Side-chain changes in a nanobody against an exosortase system-associated protein

The target was an exosortase system-associated protein of the TIGR04073 family, from Methylococcaceae.

Target sequence: MKQFRTLTLATAFALMTLASGAQADSAQKFGRGLAGMTCGVLELPGNIVKETRAKGPIGIPVGLALGVGMIVTRELVGVYEFLTAPFPVPPGFRPILSPEYPWDYFK

Starting nanobody, numbered sequentially: EVQLVESGGGQVETGGSLRLSCQASGSLFSLYSTAWFRQRPGKEREFVATIAPFGVLTTYGSSVKGRFTISRDNAKSTVYLQMNSLKPEDTAVYYCYAGRDDDESWGQGTQVTVSS

Backbone model:
């Protein structure tokens, strides 16, 4: 009786700990989705900055080409992450894009 | 990683037309931003045109706007550059570019020569 109740309490605590982690990760995915949907236009200047830092002057037109496409991608991924926030898809609630947030290009 | 192979380059007279093709590996190509660049003799590589994923947005360099048209066929994983009203100044090596947040690739280049 005592051993069974102790085992049950330890199992319940472990499950609550895991559930709390999943809720935090789900909330982060939700916020990431909102950020992508609302700030996706930052992909254009962000990719210009990124490519210029990496490549020098040629990074400006490369960043333009990449950034135009990444606006579309960030918006679509943002909608996906927002709508699927409660679900661990991809596994672990991992970000699909890098940087994780559109404003991180400027850090 | 995506791999790009250009084709369709060659020699054409002034005022002629030429269509370049860029074949990409993989079905995920539809998620890449794609573009054409060119490098004229003695000049830096310059932007020609870009097309966003799913073809929802296109942008052109000022020297080619109205003459060149970029398009893509996601079913064939191919990007096209239709070049009309060609001028000797359009003589260059044309490069295909594909990129997204964590991946980018360039093709080997195809020579386009516009004779007077």
């Amino acid at each position: 009786m005592k051993q069974f109740r102790t085992l049950t309490l330890a199992t319940a605590f472990a499950l609550m700990t895991l559930a709390s982690g999943a809720q935090a990760d789900s909330a982060q995915k939700f916020g990431r989705g909102l950020a992508g949907m609302t700030c996706g236009v930052l992909e254009l200047p962000g990719n210009i900055v990124k490519e210029t830092r990496a490549k020098g002057p040629i990074g400006i037109p490369v960043g333009l080409a990449l950034g135009v496409g990444m606006i579309v991608t960030r918006e679509l991924v943002g909608v996906y992450e927002f709508l699927t926030a409660p679900f661990p898809v991809p596994p672990g609630f991992r970000p699909i894009l890098s940087p994780e947030y559109p404003w991180d290009y400027f850090k | 990683e995506v791999q790009l192979v250009e084709s369709g380059g060659g020699q054409v007279e002034t005022g002629g037309s030429l269509r370049l093709s860029c074949q990409a590996s993989g079905s995920l190509f539809s998620l890449y931003s794609t573009a054409w660049f060119r490098q004229r003799p003695g000049k830096e590589r310059e932007f020609v045109a870009t097309i966003a994923p799913f073809g929802v947005l296109t942008t052109y360099g000022s020297s080619v706007k109205g003459r060149f048209t970029i398009s893509r066929d996601n079913a064939k994983s191919t990007v096209y550059l239709q070049m009309n009203s060609l001028k000797p100044e359009d003589t260059a090596v044309y490069y295909c570019y594909a990129g997204r947040d964590d991946d980018e690739s360039w093709g080997q280049g195809t020579q386009v020569t516009v004779s007077s």

Every structure described here, and every gain, loss or tie, was computed rather than measured.

Mutant 1. A52W and Y97W enlarged two binder residues: Ala52 in CDR2, which touched target Val68, and Tyr97 in CDR3, which touched target Val62. The pair ranked worse than the starting design, which remained the incumbent. Both tryptophans reached more of the target helix, but binder Val56 and Leu57 lost their contacts, suggesting that the bulk displaced neighbors.

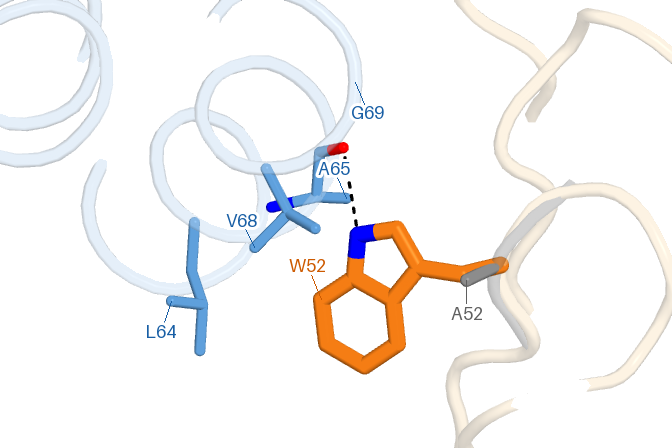
A52W near target Leu64, Ala65, Val68 and Gly69, with the old side chain gray, the new one orange and target residues blue. These views use one predicted model apiece and draw its polar contacts as dashes; the text follows the consensus of the predictions, so the two can differ.

Mutant 2. E104Y replaced a CDR3 glutamate that formed a salt bridge with target Lys55 while lying near the like-charged Glu51. The change was predicted to diminish binding greatly. No reliable pose emerged. The bridge may have mattered more than any relief from repulsion.

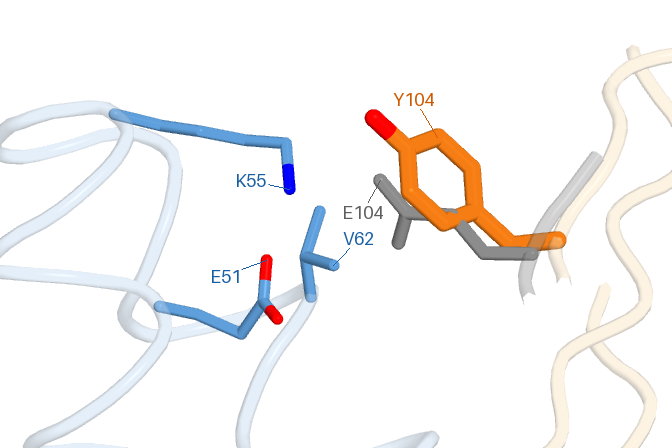
E104Y with target Glu51, Lys55 and Val62.

Mutant 3. Y97N and E104V removed the ring against target Val62 and the charge paired with target Lys55. The calculation strongly disfavored them and could not place the binder with confidence. Losing the salt bridge again was a plausible cause, though the smaller, polar residue at 97 may have contributed.

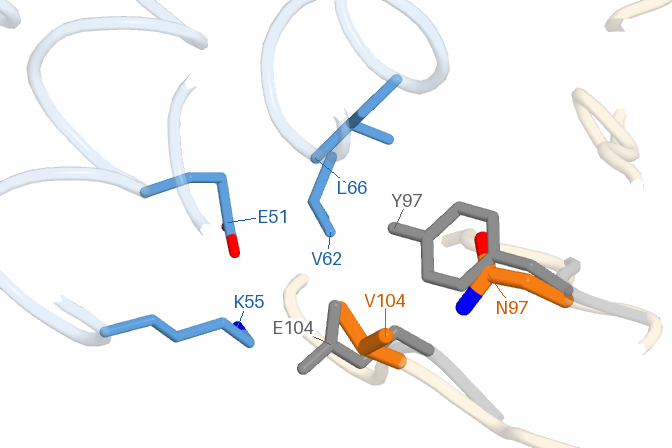
E104V and Y97N laid onto the earlier pose, with target Glu51, Lys55, Val62 and Leu66.

Mutant 4. T50Y and Y97I altered CDR2 Thr50, which rested on target Ala65 and Val68, and the tyrosine against target Val62. This mutant ranked far worse, and its docking was uncertain. Tyrosine may not have fitted the threonine's space, but the two effects could not be separated.

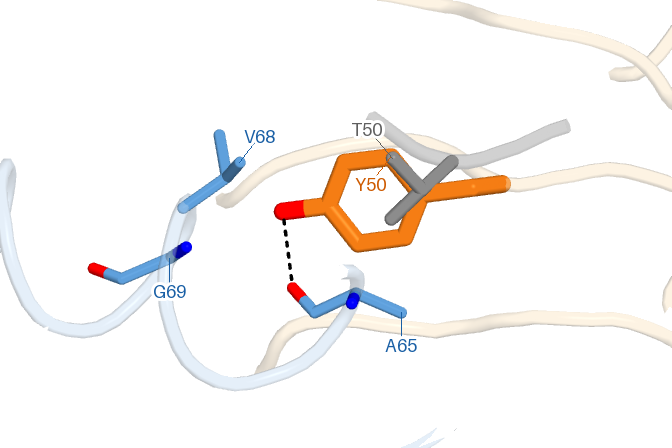
T50Y beside target Ala65, Val68 and Gly69.

Mutant 5. G99Q and D101N both fell in CDR3, where Gly99 grazed target Leu66 and the backbone of Asp101 hydrogen-bonded to target Lys50. Together they were predicted to destabilize the complex severely. No dependable pose was found. A side chain at 99 could have crowded the target or distorted the loop.

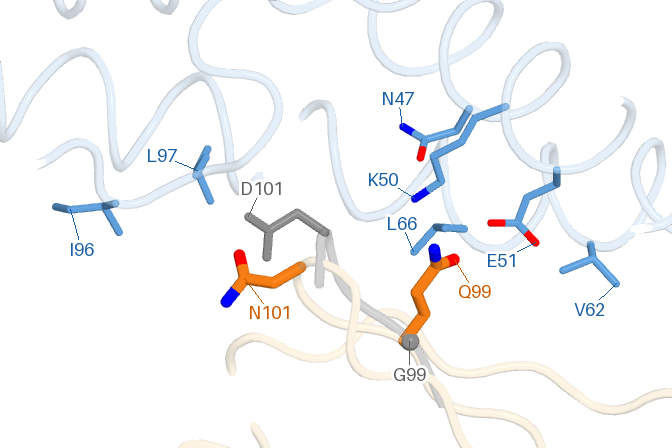
D101N and G99Q laid onto the earlier pose, near target Lys50, Glu51, Leu66 and Leu97.

Mutant 6. S30A removed a hydroxyl from CDR1 Ser30, which had no lasting contact with the target. The ranking was essentially unchanged, and the incumbent stayed. Alanine made no steady contact either, as expected outside the interface.

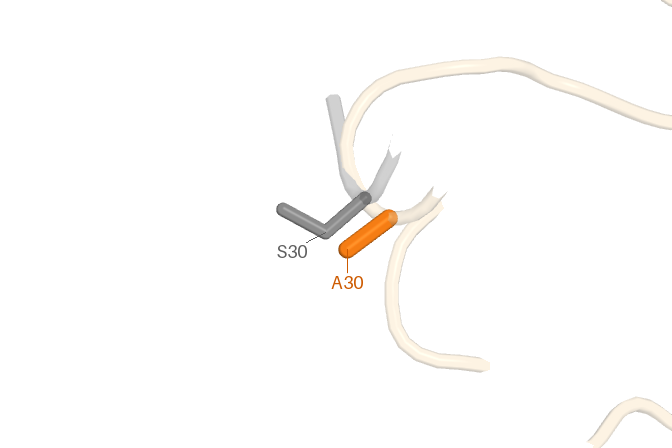
S30A, with no target residue near enough to draw.

Mutant 7. F54I and R100Q changed CDR2 Phe54, which lay against target Leu76, and CDR3 Arg100, which brushed target Leu66 and Met70. The mutant underperformed in silico. Gln100 kept the glancing contacts, but Ile54 had no steady partner, and binder Ala52 and Val56 lost theirs. The ring may have helped to seat CDR2.

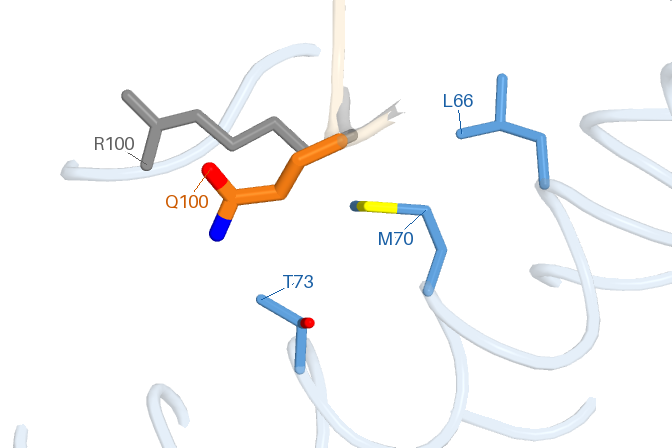
R100Q with target Leu66, Met70 and Thr73.

Mutant 8. A52V modestly enlarged the alanine touching target Val68. The calculation was about neutral, so alanine remained. Valine added contacts with target Gly69 and Val72, while binder Leu57 left Val68, and these effects perhaps cancelled.

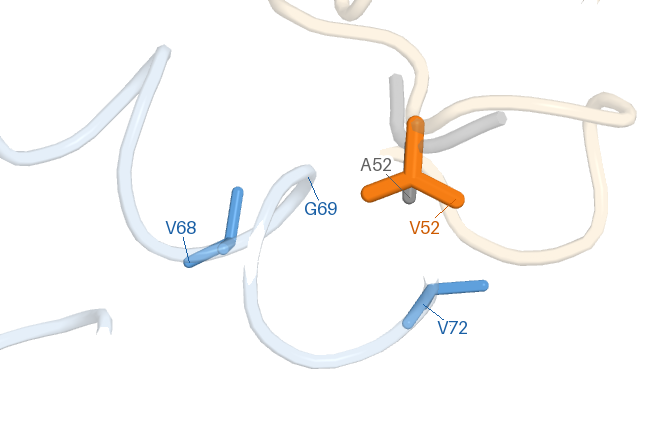
A52V against target Val68, Gly69 and Val72.

Mutant 9. P53L replaced the CDR2 proline resting on target Gly69. It was predicted to diminish binding. Leucine touched target Val72 instead. A glycine leaves a shallow hollow on a helix, which compact, rigid proline probably fitted better.

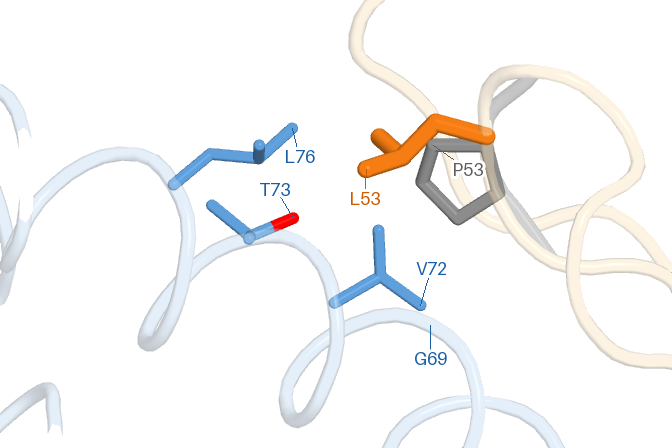
P53L near target Gly69, Val72, Thr73 and Leu76.

Mutant 10. A35L and V56I enlarged CDR1 Ala35, which only skimmed target Ala65, and CDR2 Val56, which touched target Val72. The pair was disfavored by the calculation. Leu35 reached target Pro61, Val62 and Ala65, and Ile56 met Val68. However, the pose shifted and framework Phe37 and Trp106 lost contacts, so the new packing apparently came at the expense of the old.

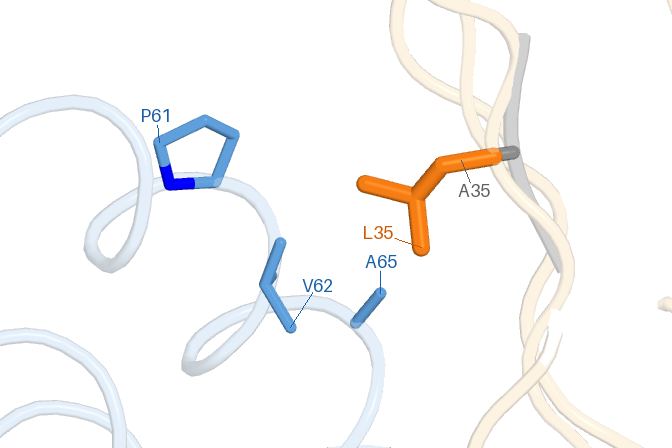
A35L with target Pro61, Val62 and Ala65, the old binder laid onto the new pose.

Mutant 11. R100M exchanged the arginine brushing target Leu66 and Met70 for an uncharged chain. It was predicted to boost binding and became the incumbent. Methionine touched those residues just as lightly, but binder Pro53 gained target Val72, and binder Asp102 formed a salt bridge with target Lys50. Removing a positive charge beside a hydrophobic patch may have let the loop settle.

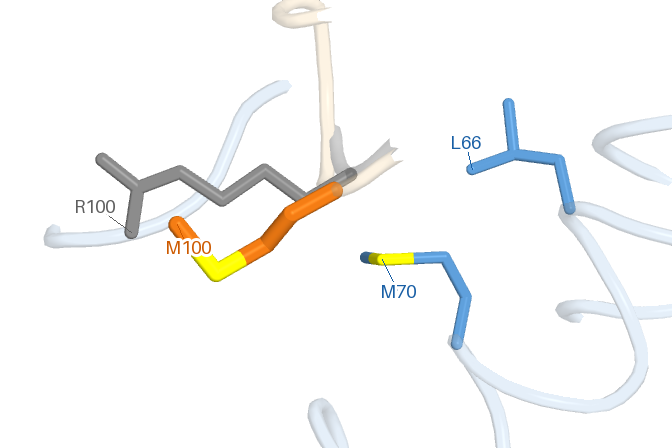
R100M beside target Leu66 and Met70.

Mutant 12. T50I and G99E altered the threonine on target Ala65 and Val68 and the glycine grazing target Leu66. The mutant ranked far below the incumbent, with no trustworthy pose. Both positions had now been enlarged twice with this result, hinting at tight spaces, although neither had been changed alone.

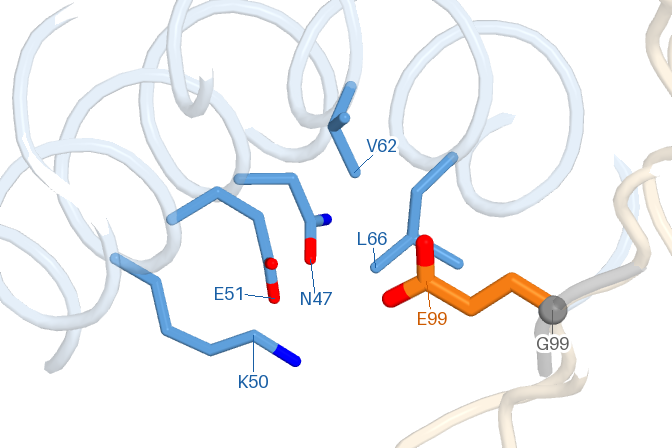
G99E laid onto the earlier pose, near target Lys50, Glu51, Val62 and Leu66.

Mutant 13. M100F put a ring in place of the methionine skimming target Leu66 and Met70. It roughly tied with the incumbent and was not kept. Phenylalanine reached target Thr73, evidently too small a gain to matter alone.

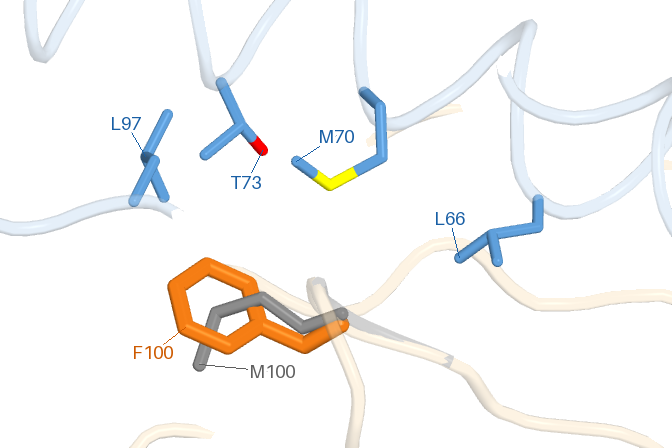
M100F with target Leu66, Met70, Thr73 and Leu97.

Mutant 14. A52P accompanied M100F, changing the alanine on target Val68 along with the lightly engaged methionine. This combination outperformed the incumbent in silico and replaced it. Pro52 stayed on Val68, and Phe100 met target Met70 and Thr73. Binder Phe37 gained target Ile58 and Val56 gained Val68, although some contacts lapsed, including the Asp102 salt bridge. Since M100F alone had been neutral, proline probably supplied the advantage, either by stiffening CDR2 or in concert with the ring.

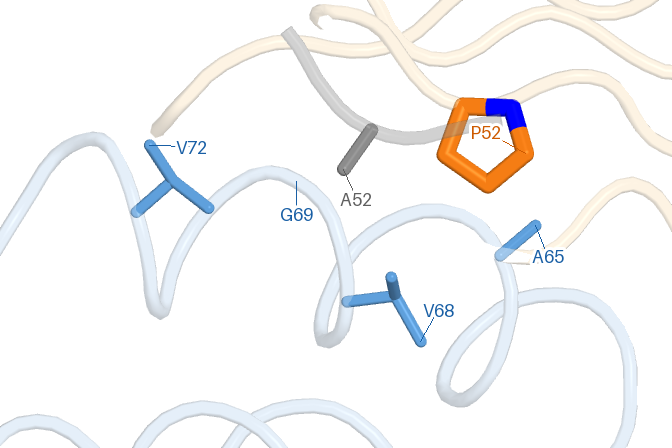
A52P against target Ala65, Val68, Gly69 and Val72.

Mutant 15. V56A and Y97S trimmed the binder side chains touching target Val68 and Val62, respectively. They were predicted to destabilize the complex. Neither smaller residue held a contact. Despite some new packing elsewhere, binder Ser33 lost its hydrogen bond to the backbone of target Ala65, and Trp106 left Val62. Hydrophobic cover of the helix had probably become too thin.

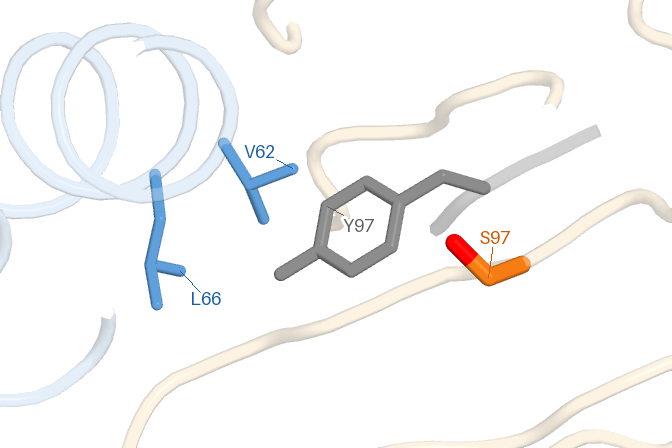
Y97S near target Val62 and Leu66.

Mutant 16. F54Y and D101N changed Phe54, by then against target Val72, and Asp101, which lay against target Met70, Leu97 and Ser98 and hydrogen-bonded to Lys50 and Ser98. The calculation favored the pair, and both changes were carried forward. Tyr54 touched target Val72 and Leu76 and hydrogen-bonded to Thr73. Asn101 kept the aspartate's contacts. Binder Asp102 regained target Lys50 and bonded to Ser98, while Phe100 left Met70. The added hydroxyl, the neutral amide in hydrophobic surroundings, or both may have helped. Tolerance of Asn101 here also cast suspicion on G99Q in mutant 5.

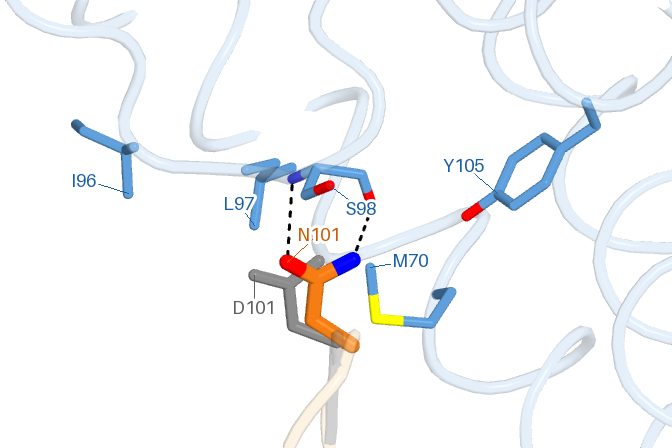
D101N among target Met70, Ile96, Leu97, Ser98 and Tyr105.

Mutant 17. S33Y and Y54N replaced the CDR1 serine bonded to the backbone of target Ala65 and the tyrosine spanning target Val72, Thr73 and Leu76. The mutant underperformed badly in silico and yielded no convincing pose. A ring at 33 may have collided with the helix, while asparagine at 54 offered little hydrophobic surface.

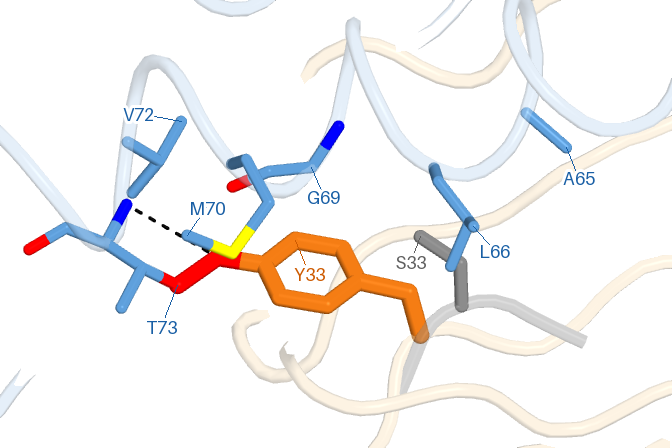
S33Y near target Ala65, Leu66, Gly69 and Met70.

Mutant 16 was the best design overall. It carried A52P, F54Y, R100F and D101N, ranked far better than the start, and had a confidently predicted interface.

Final sequence: EVQLVESGGGQVETGGSLRLSCQASGSLFSLYSTAWFRQRPGKEREFVATIPPYGVLTTYGSSVKGRFTISRDNAKSTVYLQMNSLKPEDTAVYYCYAGFNDDESWGQGTQVTVSS

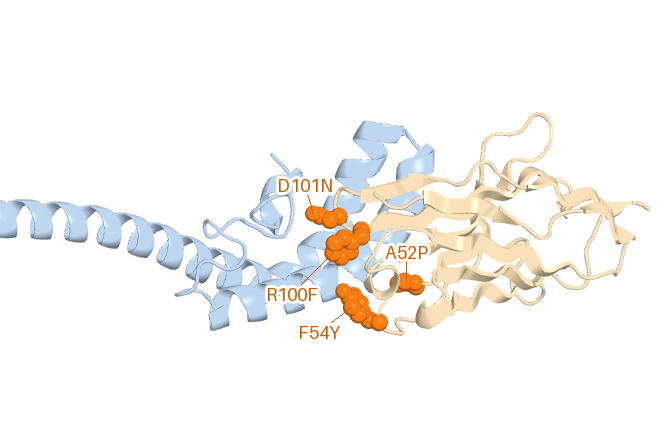
The final complex, with the target pale blue, the binder pale orange and side chains differing from the start as orange spheres.

The predictions favored close hydrophobic cover of the target's helical surface from Ile58 to Leu76. Aromatic binder residues Phe37, Phe47, Tyr97 and Trp106 covered the end around target Pro61 and Val62. Compact Ser33, Thr50, Pro52, Pro53 and Val56 fitted against target Ala65, Val68 and Gly69. Farther along, a ring suited binder position 54, where tyrosine could also bond to target Thr73, and methionine or phenylalanine suited position 100. At the polar edge, Asn101 lay against target Met70, Leu97 and Ser98, while acidic Asp102 and Glu104 paired with target Lys50 and Lys55.

The calculations argued against replacing binder Glu104 or Pro53 and against keeping arginine at 100. On the less certain evidence of paired changes, they also discouraged bulk at 33, 35, 50, 52 and 99, loss of the ring at 54, and trimming at 56 or 97. Extra contacts offered no predicted benefit in several mutants where they displaced existing ones.